# Redesigning a minibinder against FliW

Our target is the flagellar assembly factor FliW from Paenibacillus.

Target sequence: MISRQFSFKGSILGFEDFDAFDLKEIEGTSFYQLEALDNSEIKFVVINPFDWKNDYSFILDNSCKEGLKLNDPNDALVMNIVTIKDPFTSSTVNYAAPLVMNVDNGLAMQFVIQDNKTYSSKTPLFDAVKEGGE

Starting binder: QPFVFNSKDRDYSIPLTVDDPDLPDDIDAAFDFIEEMARRGELGSDYEVLRVIMLGPNRVRVFARRRRLGRGERARRFERRLRQ

This is the structural model for those sequences.
Amino acid sequence: MISRQFSFKGSILGFEDFDAFDLKEIEGTSFYQLEALDNSEIKFVVINPFDWKNDYSFILDNSCKEGLKLNDPNDALVMNIVTIKDPFTSSTVNYAAPLVMNVDNGLAMQFVIQDNKTYSSKTPLFDAVKEGGE
Amino acid sequence: QPFVFNSKDRDYSIPLTVDDPDLPDDIDAAFDFIEEMARRGELGSDYEVLRVIMLGPNRVRVFARRRRLGRGERARRFERRLRQ
């Protein structure tokens, strides 16, 4: 059996009343959906940040590591919330606060990055148009 | 010690735990079993299996990657499908 349910224990900022979420691919795209089990109206579009931002990096501190009971960084699934905008090319990603999910036990949290790197919570999902070589 | 996450250490899209009583206990056979699951869509949509690690009887960690489908271009066409 494969479980794709994760317990965030109210750690998603602004959605503290919701605990358990189900993760699904959005078919035919590189996007995922994270949906609250007890309210289908609560949904997030999420991406794997390591596929979208080549230099993305952060440190998960010991307190968070212990709270997730995370023994190996490769047991963690990392996703970042996308805010879909109109036009779609103006959509943004919250690189400042990744979702970290332990696939071994289903524990998860939204983690606010505290290291030397400063990422925006509203980073453009798409790069600016390149000059001259498009 | 804290854990460092970065793009160069993560060549996969998703790690998964698979727990199945029919899983072979031989690693090569287990890999073939997981690839068959992927072909049937049981790991999710459009995954390529990169690695399988035995965790114990009937239990493996799977590292899978979404097949490369021009992610940026498909993402741009995606907007119509997300609108309600």

Every structure and binding outcome we discuss is computed, and none has been measured.

## 1. Phe5 and Glu79

We begin with histidine in place of the binder's Phe5 and arginine in place of Glu79. Phe5, on the first strand, pairs backbones with the target's Phe58 and nestles among Phe58, Leu60, Pro73, Ala76 and Val78. Glu79, on the second helix, touches target Phe88.

Predicted affinity is far lower, and no reliable complex emerges. Polar histidine may suit that greasy pocket poorly, though either substitution could be responsible.

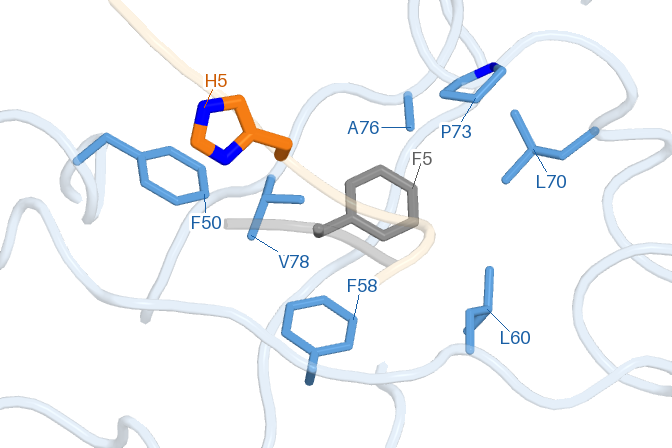
Histidine in place of Phe5 near Phe58, Leu60 and Val78, with the old side chain gray, the new one orange and target residues blue. Here and below, any dashes link polar atoms that lie close in one sampled model; the text goes by what most predictions agree on, which may be fewer bonds.

## 2. Arg10 and Arg59

Next come aspartate in place of Arg10 and threonine in place of Arg59. From its loop, Arg10 lies against the target's Phe50 and hydrogen-bonds to the backbone of Pro73 and Ala76. Arg59, on the fourth strand, forms a salt bridge with target Asp104.

The pair is predicted to be severely damaging, leaving the binder's placement uncertain. Neither short replacement is likely to reproduce arginine's contacts.

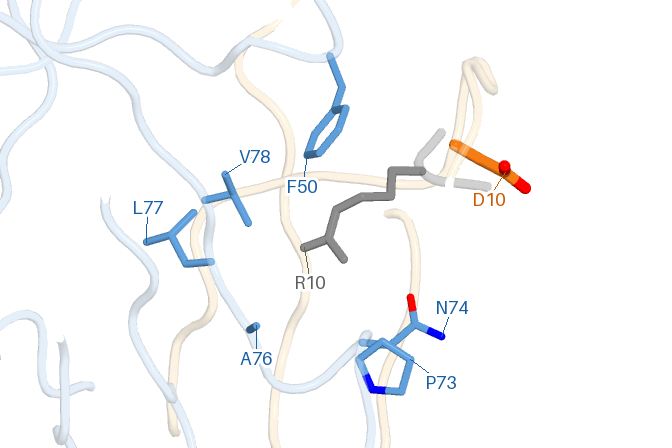
Aspartate in place of Arg10, overlaid on the earlier complex near the target's Phe50, Pro73 and Ala76.

## 3. Arg74

Consider proline in place of the binder's Arg74, a second-helix residue with no consistent target contact.

Predicted binding is essentially unchanged, so we keep arginine. Proline grazes the target's Ser30 and Phe31, while binder Ser45 comes to touch target Glu25. Apparently little depends on this arginine here.

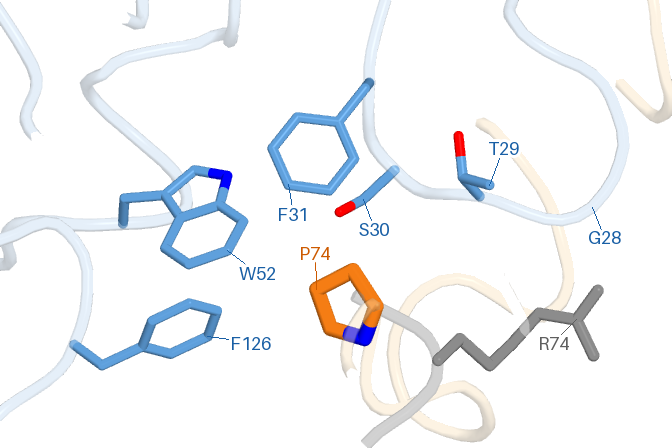
Proline in place of Arg74 beside the target's Ser30 and Phe31.

## 4. Arg10

What about leucine in place of Arg10, which touches the target's Phe50 and the backbone of Pro73 and Ala76?

We expect a weaker binder. Leucine retains the Phe50 contact but cannot supply the hydrogen bonds, which probably explains the loss. A new backbone hydrogen bond from binder Ser45 to target Glu25 does not compensate.

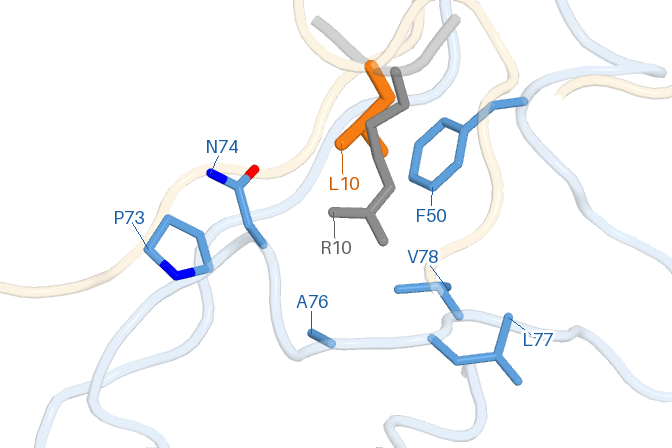
Leucine in place of Arg10 with the target's Phe50, Pro73 and Ala76.

## 5. Val18 and Leu43

Here we have phenylalanine in place of Val18 and lysine in place of Leu43. The binder's second strand rests Val18 against target Ile2, and loop residue Leu43 hydrogen-bonds through its backbone to target Arg4.

The predicted loss is large, with no dependable arrangement of the chains. Extra bulk or a positive charge near Arg4 could be the cause.

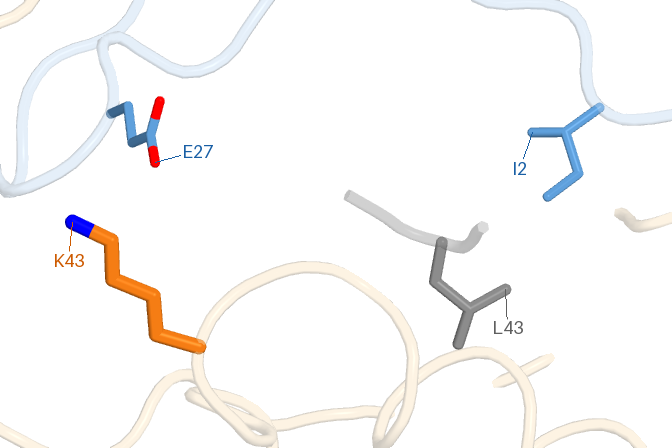
Lysine in place of Leu43, overlaid on the earlier complex near the target's Ile2 and Glu27.

## 6. Arg71

On the binder's second helix, we try leucine in place of Arg71, which has no persistent target partner.

This is predicted to be tolerated, without benefit, and arginine stays. Leucine meets the target's Asp51 and Trp52, and binder Ser45, Arg74 and Leu82 also gain contacts. More contact does not necessarily raise predicted affinity.

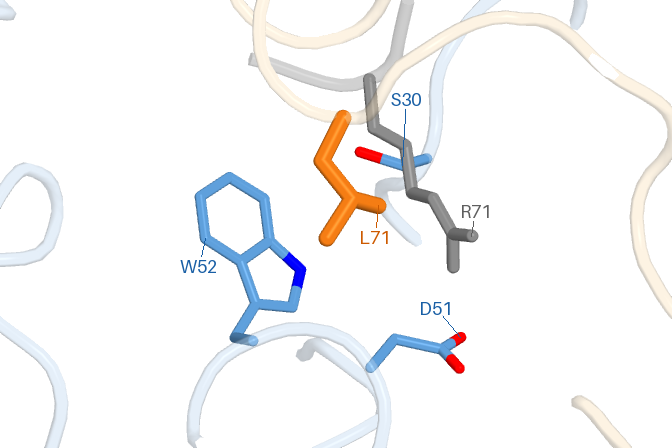
Leucine in place of Arg71 beside the target's Asp51 and Trp52.

## 7. Glu42

Now take phenylalanine in place of Glu42, a binder loop residue that only brushes the target's Ile2.

Predicted binding is sharply reduced, and no trustworthy complex forms. So faint an original contact does not explain this.

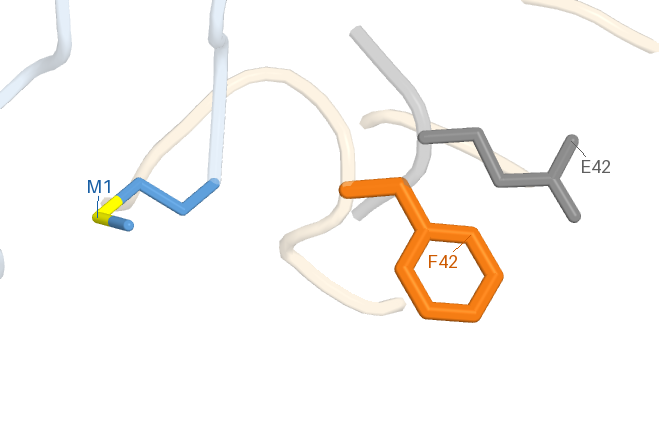
Phenylalanine in place of Glu42 near the target's Met1.

## 8. Arg59 and Phe63

Both substitutions lie on the binder's fourth strand: serine in place of Arg59, which pairs with target Asp104, and proline in place of Phe63, which touches target Asn74.

This variant is expected to be a much weaker binder, with no settled position. Serine cannot make the salt bridge, and proline may disrupt the strand; we cannot separate these effects.

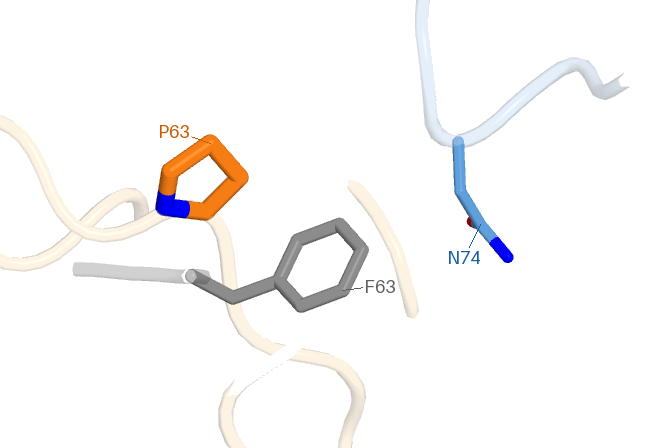
Proline in place of Phe63 near the target's Asn74.

## 9. Arg10

We return to the loop with tyrosine in place of Arg10, the partner of the target's Phe50, Pro73 and Ala76.

Predicted affinity falls steeply, and the binder's placement becomes unreliable. A rigid ring may fit poorly where flexible arginine reaches the target's backbone.

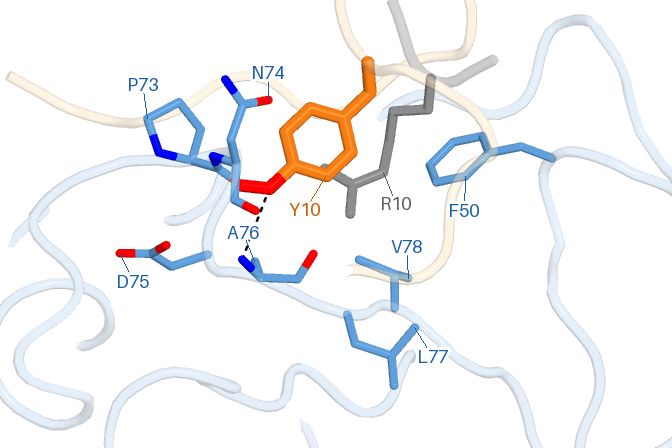
Tyrosine in place of Arg10 among the target's Phe50, Pro73 and Ala76.

## 10. Arg10 and Gly44

Tyrosine in place of Arg10 now accompanies glutamate in place of Gly44, a binder loop residue in faint contact with the target's Arg4 and Glu25.

We see a large predicted loss against the best design so far, still the starting one, and no credible complex. Tyrosine alone does likewise, so glutamate's effect is unknown.

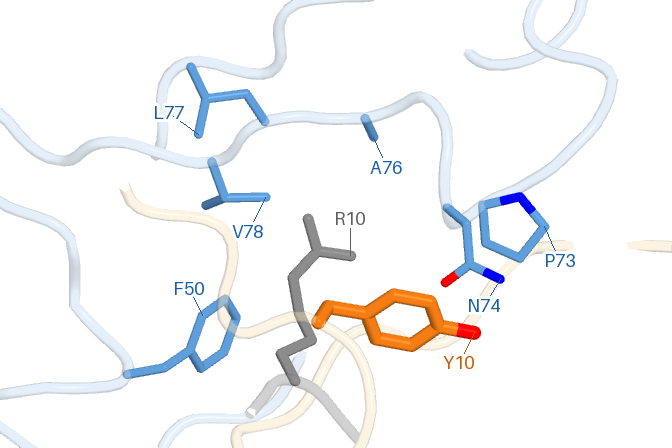
Tyrosine in place of Arg10 near the target's Phe50, Ala76 and Val78.

## 11. Gln1 and Pro2

At the binder's tip, we put glycine in place of Gln1 and glutamate in place of Pro2. Gln1's backbone hydrogen-bonds to the target's Asn62 and Lys65, while Pro2 touches Ile59 and Asn62.

The pair is predicted to be tolerated, and we leave it behind. Contacts with Lys65 and Ile59 survive while those with Asn62 disappear, suggesting that Asn62 contributes little.

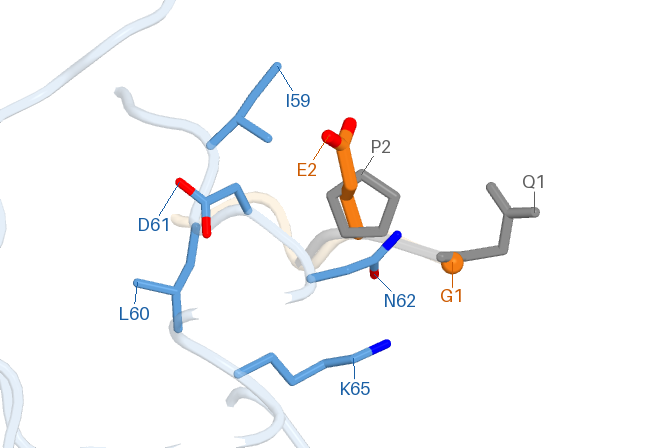
Glycine in place of Gln1 and glutamate in place of Pro2, near the target's Ile59, Asn62 and Lys65.

## 12. Tyr47 and Phe63

This variant has leucine in place of Tyr47 and asparagine in place of Phe63. Tyr47, on the binder's third strand, hydrogen-bonds to the target's Glu25 and Tyr32; Phe63 leans on target Asn74.

Predicted binding is improved, making this the best design so far, and both substitutions carry forward. Leu47 has no lasting target contact, while Asn63 hydrogen-bonds to Asn74's backbone. Binder Ser7, Tyr12 and Pro15 gain contacts with target Asp55, Phe50 and Asp75, respectively, and Arg10 lets go of its partners. The binder seems to resettle, and neither substitution can take sole credit.

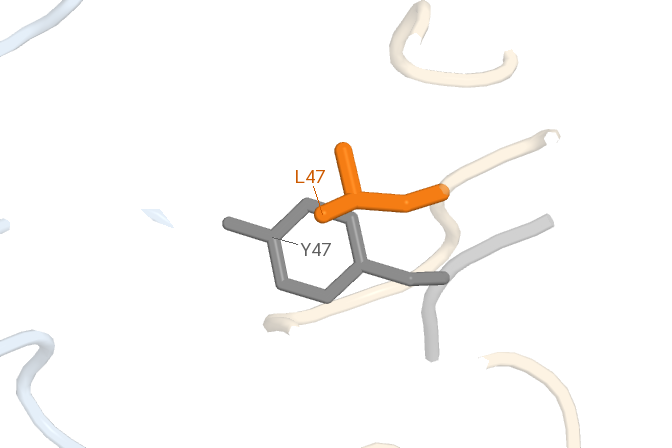
Leucine in place of Tyr47, with the old binder overlaid on the new complex and no target residue close enough to draw.

## 13. Ser45 and Arg74

From this design, we try aspartate in place of Ser45 and glutamate in place of Arg74. The binder's Ser45 now hydrogen-bonds to target Glu25 and the backbone of Gly28 and Thr29. Arg74 touches target Thr29 and hydrogen-bonds to Ser30.

Predicted affinity is much lower, without a convincing complex. Added negative charge near the target's Glu25 and Glu27 plausibly causes repulsion.

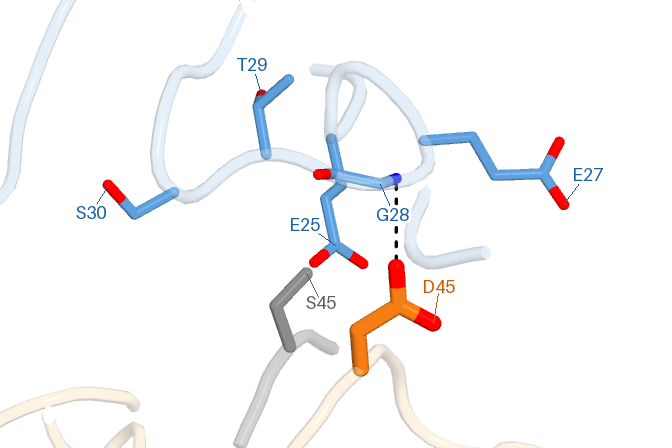
Aspartate in place of Ser45 near the target's Glu25, Gly28 and Thr29.

## 14. Phe78

Next is valine in place of Phe78, whose ring extends from the binder's second helix among the target's Ile26, Thr29, Phe31, Val45, Ile84 and Phe88.

The substitution is predicted to be highly damaging, and the docking becomes uncertain. Valine is probably too small to fill this largely hydrophobic pocket.

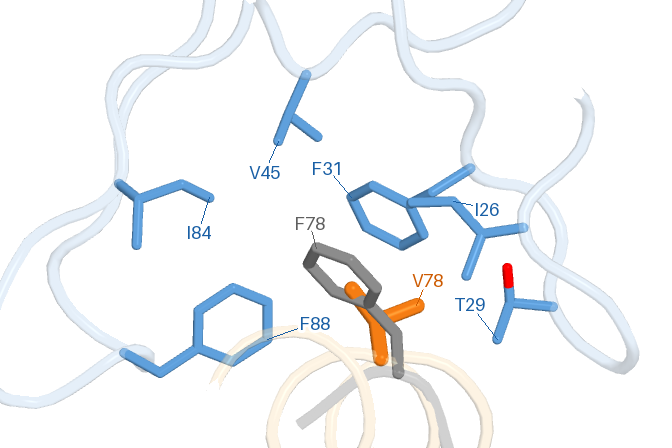
Valine in place of Phe78 among the target's Ile26, Phe31, Ile84 and Phe88.

## 15. Arg51 and Arg77

We combine methionine in place of Arg51 with tyrosine in place of Arg77. Arg51, on the binder's third strand, touches target Asn74. Helical Arg77 lies along target Gly28 and Thr29, hydrogen-bonding to Gly28's backbone.

A much weaker binder is expected, with no reliable placement. Losing positive charge against an acidic target may matter, but neither substitution is tested alone.

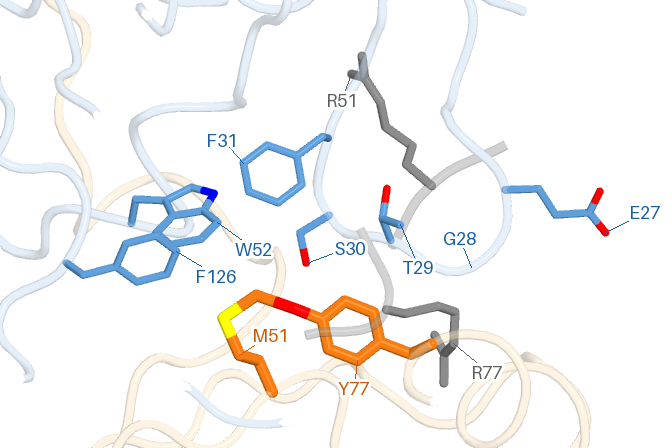
Methionine in place of Arg51 and tyrosine in place of Arg77, with target residues including Gly28 and Thr29.

## 16. Leu82

Near the end of the binder's second helix, consider phenylalanine in place of Leu82, which rests on target Phe88.

Predicted binding is greatly reduced, and no well-defined complex appears. The larger ring may crowd the edge of the pocket holding binder Phe78.

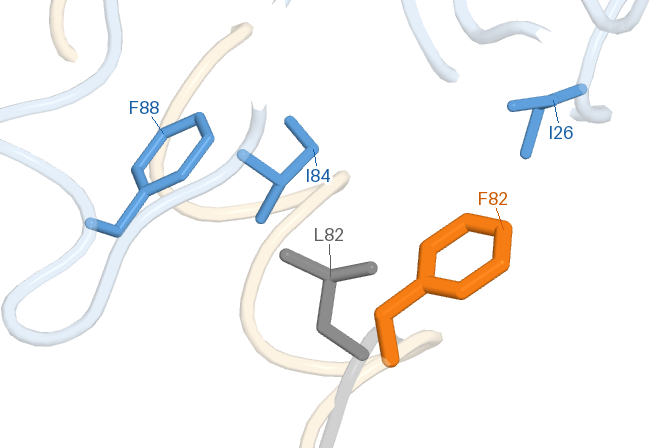
Phenylalanine in place of Leu82 near the target's Ile26, Ile84 and Phe88.

## 17. Arg68

Here is lysine in place of Arg68, a binder loop residue that skims the target's Asn54 and Glu134.

Predicted affinity holds roughly steady, and we retain arginine. Lysine finds no regular partner, so those glancing contacts seem dispensable.

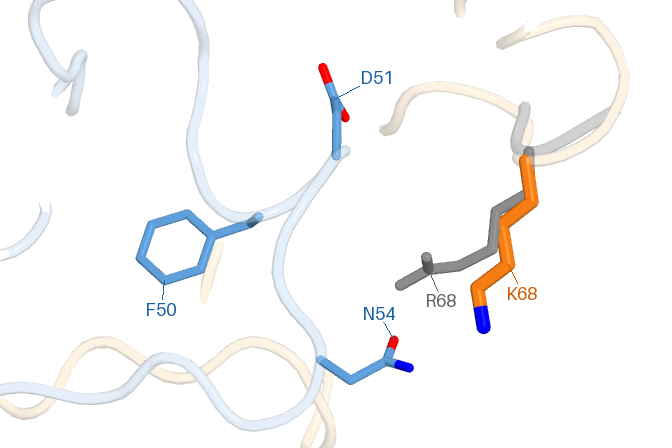
Lysine in place of Arg68 near the target's Asp51 and Asn54.

## 18. Arg74 and Arg77

Now we have leucine in place of Arg74 and lysine in place of Arg77. These binder arginines lie along the target's Gly28-to-Ser30 loop, hydrogen-bonding to Ser30 and Gly28, respectively.

The result is a large predicted loss, with the complex left uncertain. Those hydrogen bonds may matter, although proline at position 74 is tolerated in the starting design, where that arginine lacks steady contacts.

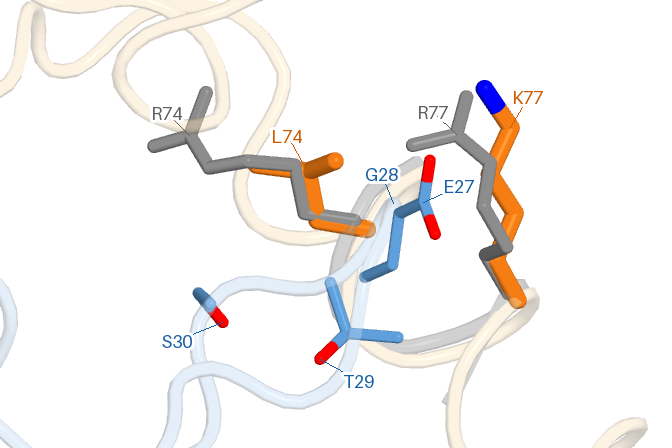
Leucine in place of Arg74 and lysine in place of Arg77, along the target's Gly28, Thr29 and Ser30.

## 19. Ser7

Take glycine in place of Ser7. This binder loop residue touches the target's Phe50 and Tyr56, hydrogen-bonds to the backbone of Lys53, Asp55 and Tyr56, and pairs its own backbone with Tyr56.

The substitution is predicted to be advantageous, and we keep it. Only the backbone pairing remains, and binder Phe5 loses a contact with target Phe50. The contacts do not explain the gain; perhaps glycine lets the loop turn more easily.

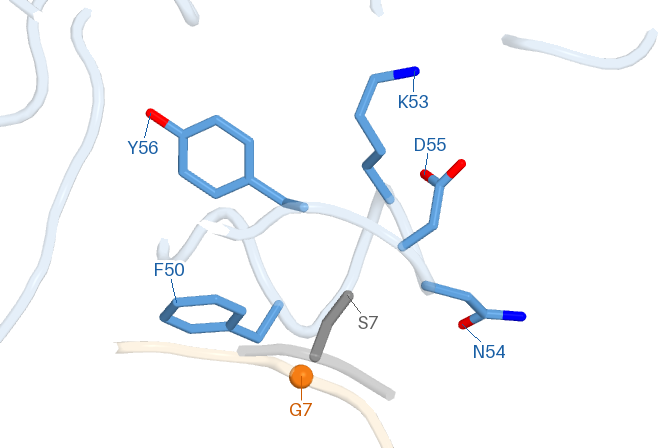
Glycine in place of Ser7 near the target's Phe50, Asp55 and Tyr56.

## What this target wants from a binder

The best design overall carries glycine in place of Ser7, leucine in place of Tyr47 and asparagine in place of Phe63. Its predicted affinity is far higher than the starting design's, and its interface is confidently modelled.

Final binder: QPFVFNGKDRDYSIPLTVDDPDLPDDIDAAFDFIEEMARRGELGSDLEVLRVIMLGPNRVRVNARRRRLGRGERARRFERRLRQ

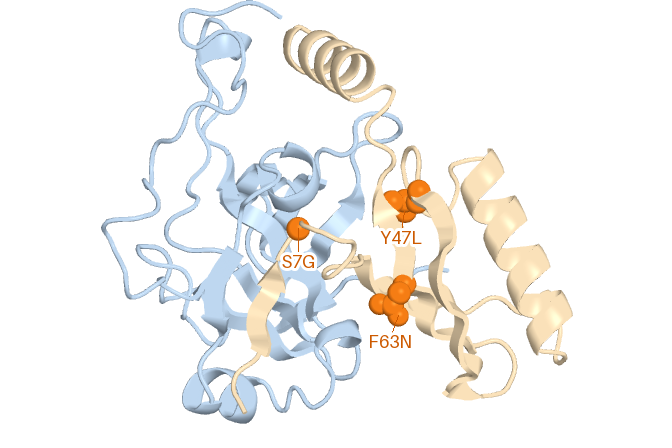
The final complex, with the target pale blue, the binder pale orange and the substituted side chains as orange spheres.

The predictions favor aromatic anchors on both a strand and a helix. Binder Phe3 and Phe5 pair backbones with target Leu60 and Phe58 and tuck their rings against neighboring residues, though neither is tested alone. Phe78 needs its bulk for the pocket around target Phe31 and Phe88, while adjacent position 82 prefers leucine to phenylalanine.

Around these anchors, the models favor glycine at binder position 7 and Leu47 together with Asn63. They place small, neutral Ser45 by target Glu25, Arg61 and Arg66 against acidic side chains, and Arg74 and Arg77 along the target's Gly28-to-Ser30 loop. Support for these polar residues comes from contacts or paired substitutions only.

The predictions argue against shrinking Phe78, placing phenylalanine at position 42 or 82, and adding acidic residues beside the target's acidic loop. Replacing Arg10 is also unfavorable in the starting design, although it later leaves the interface.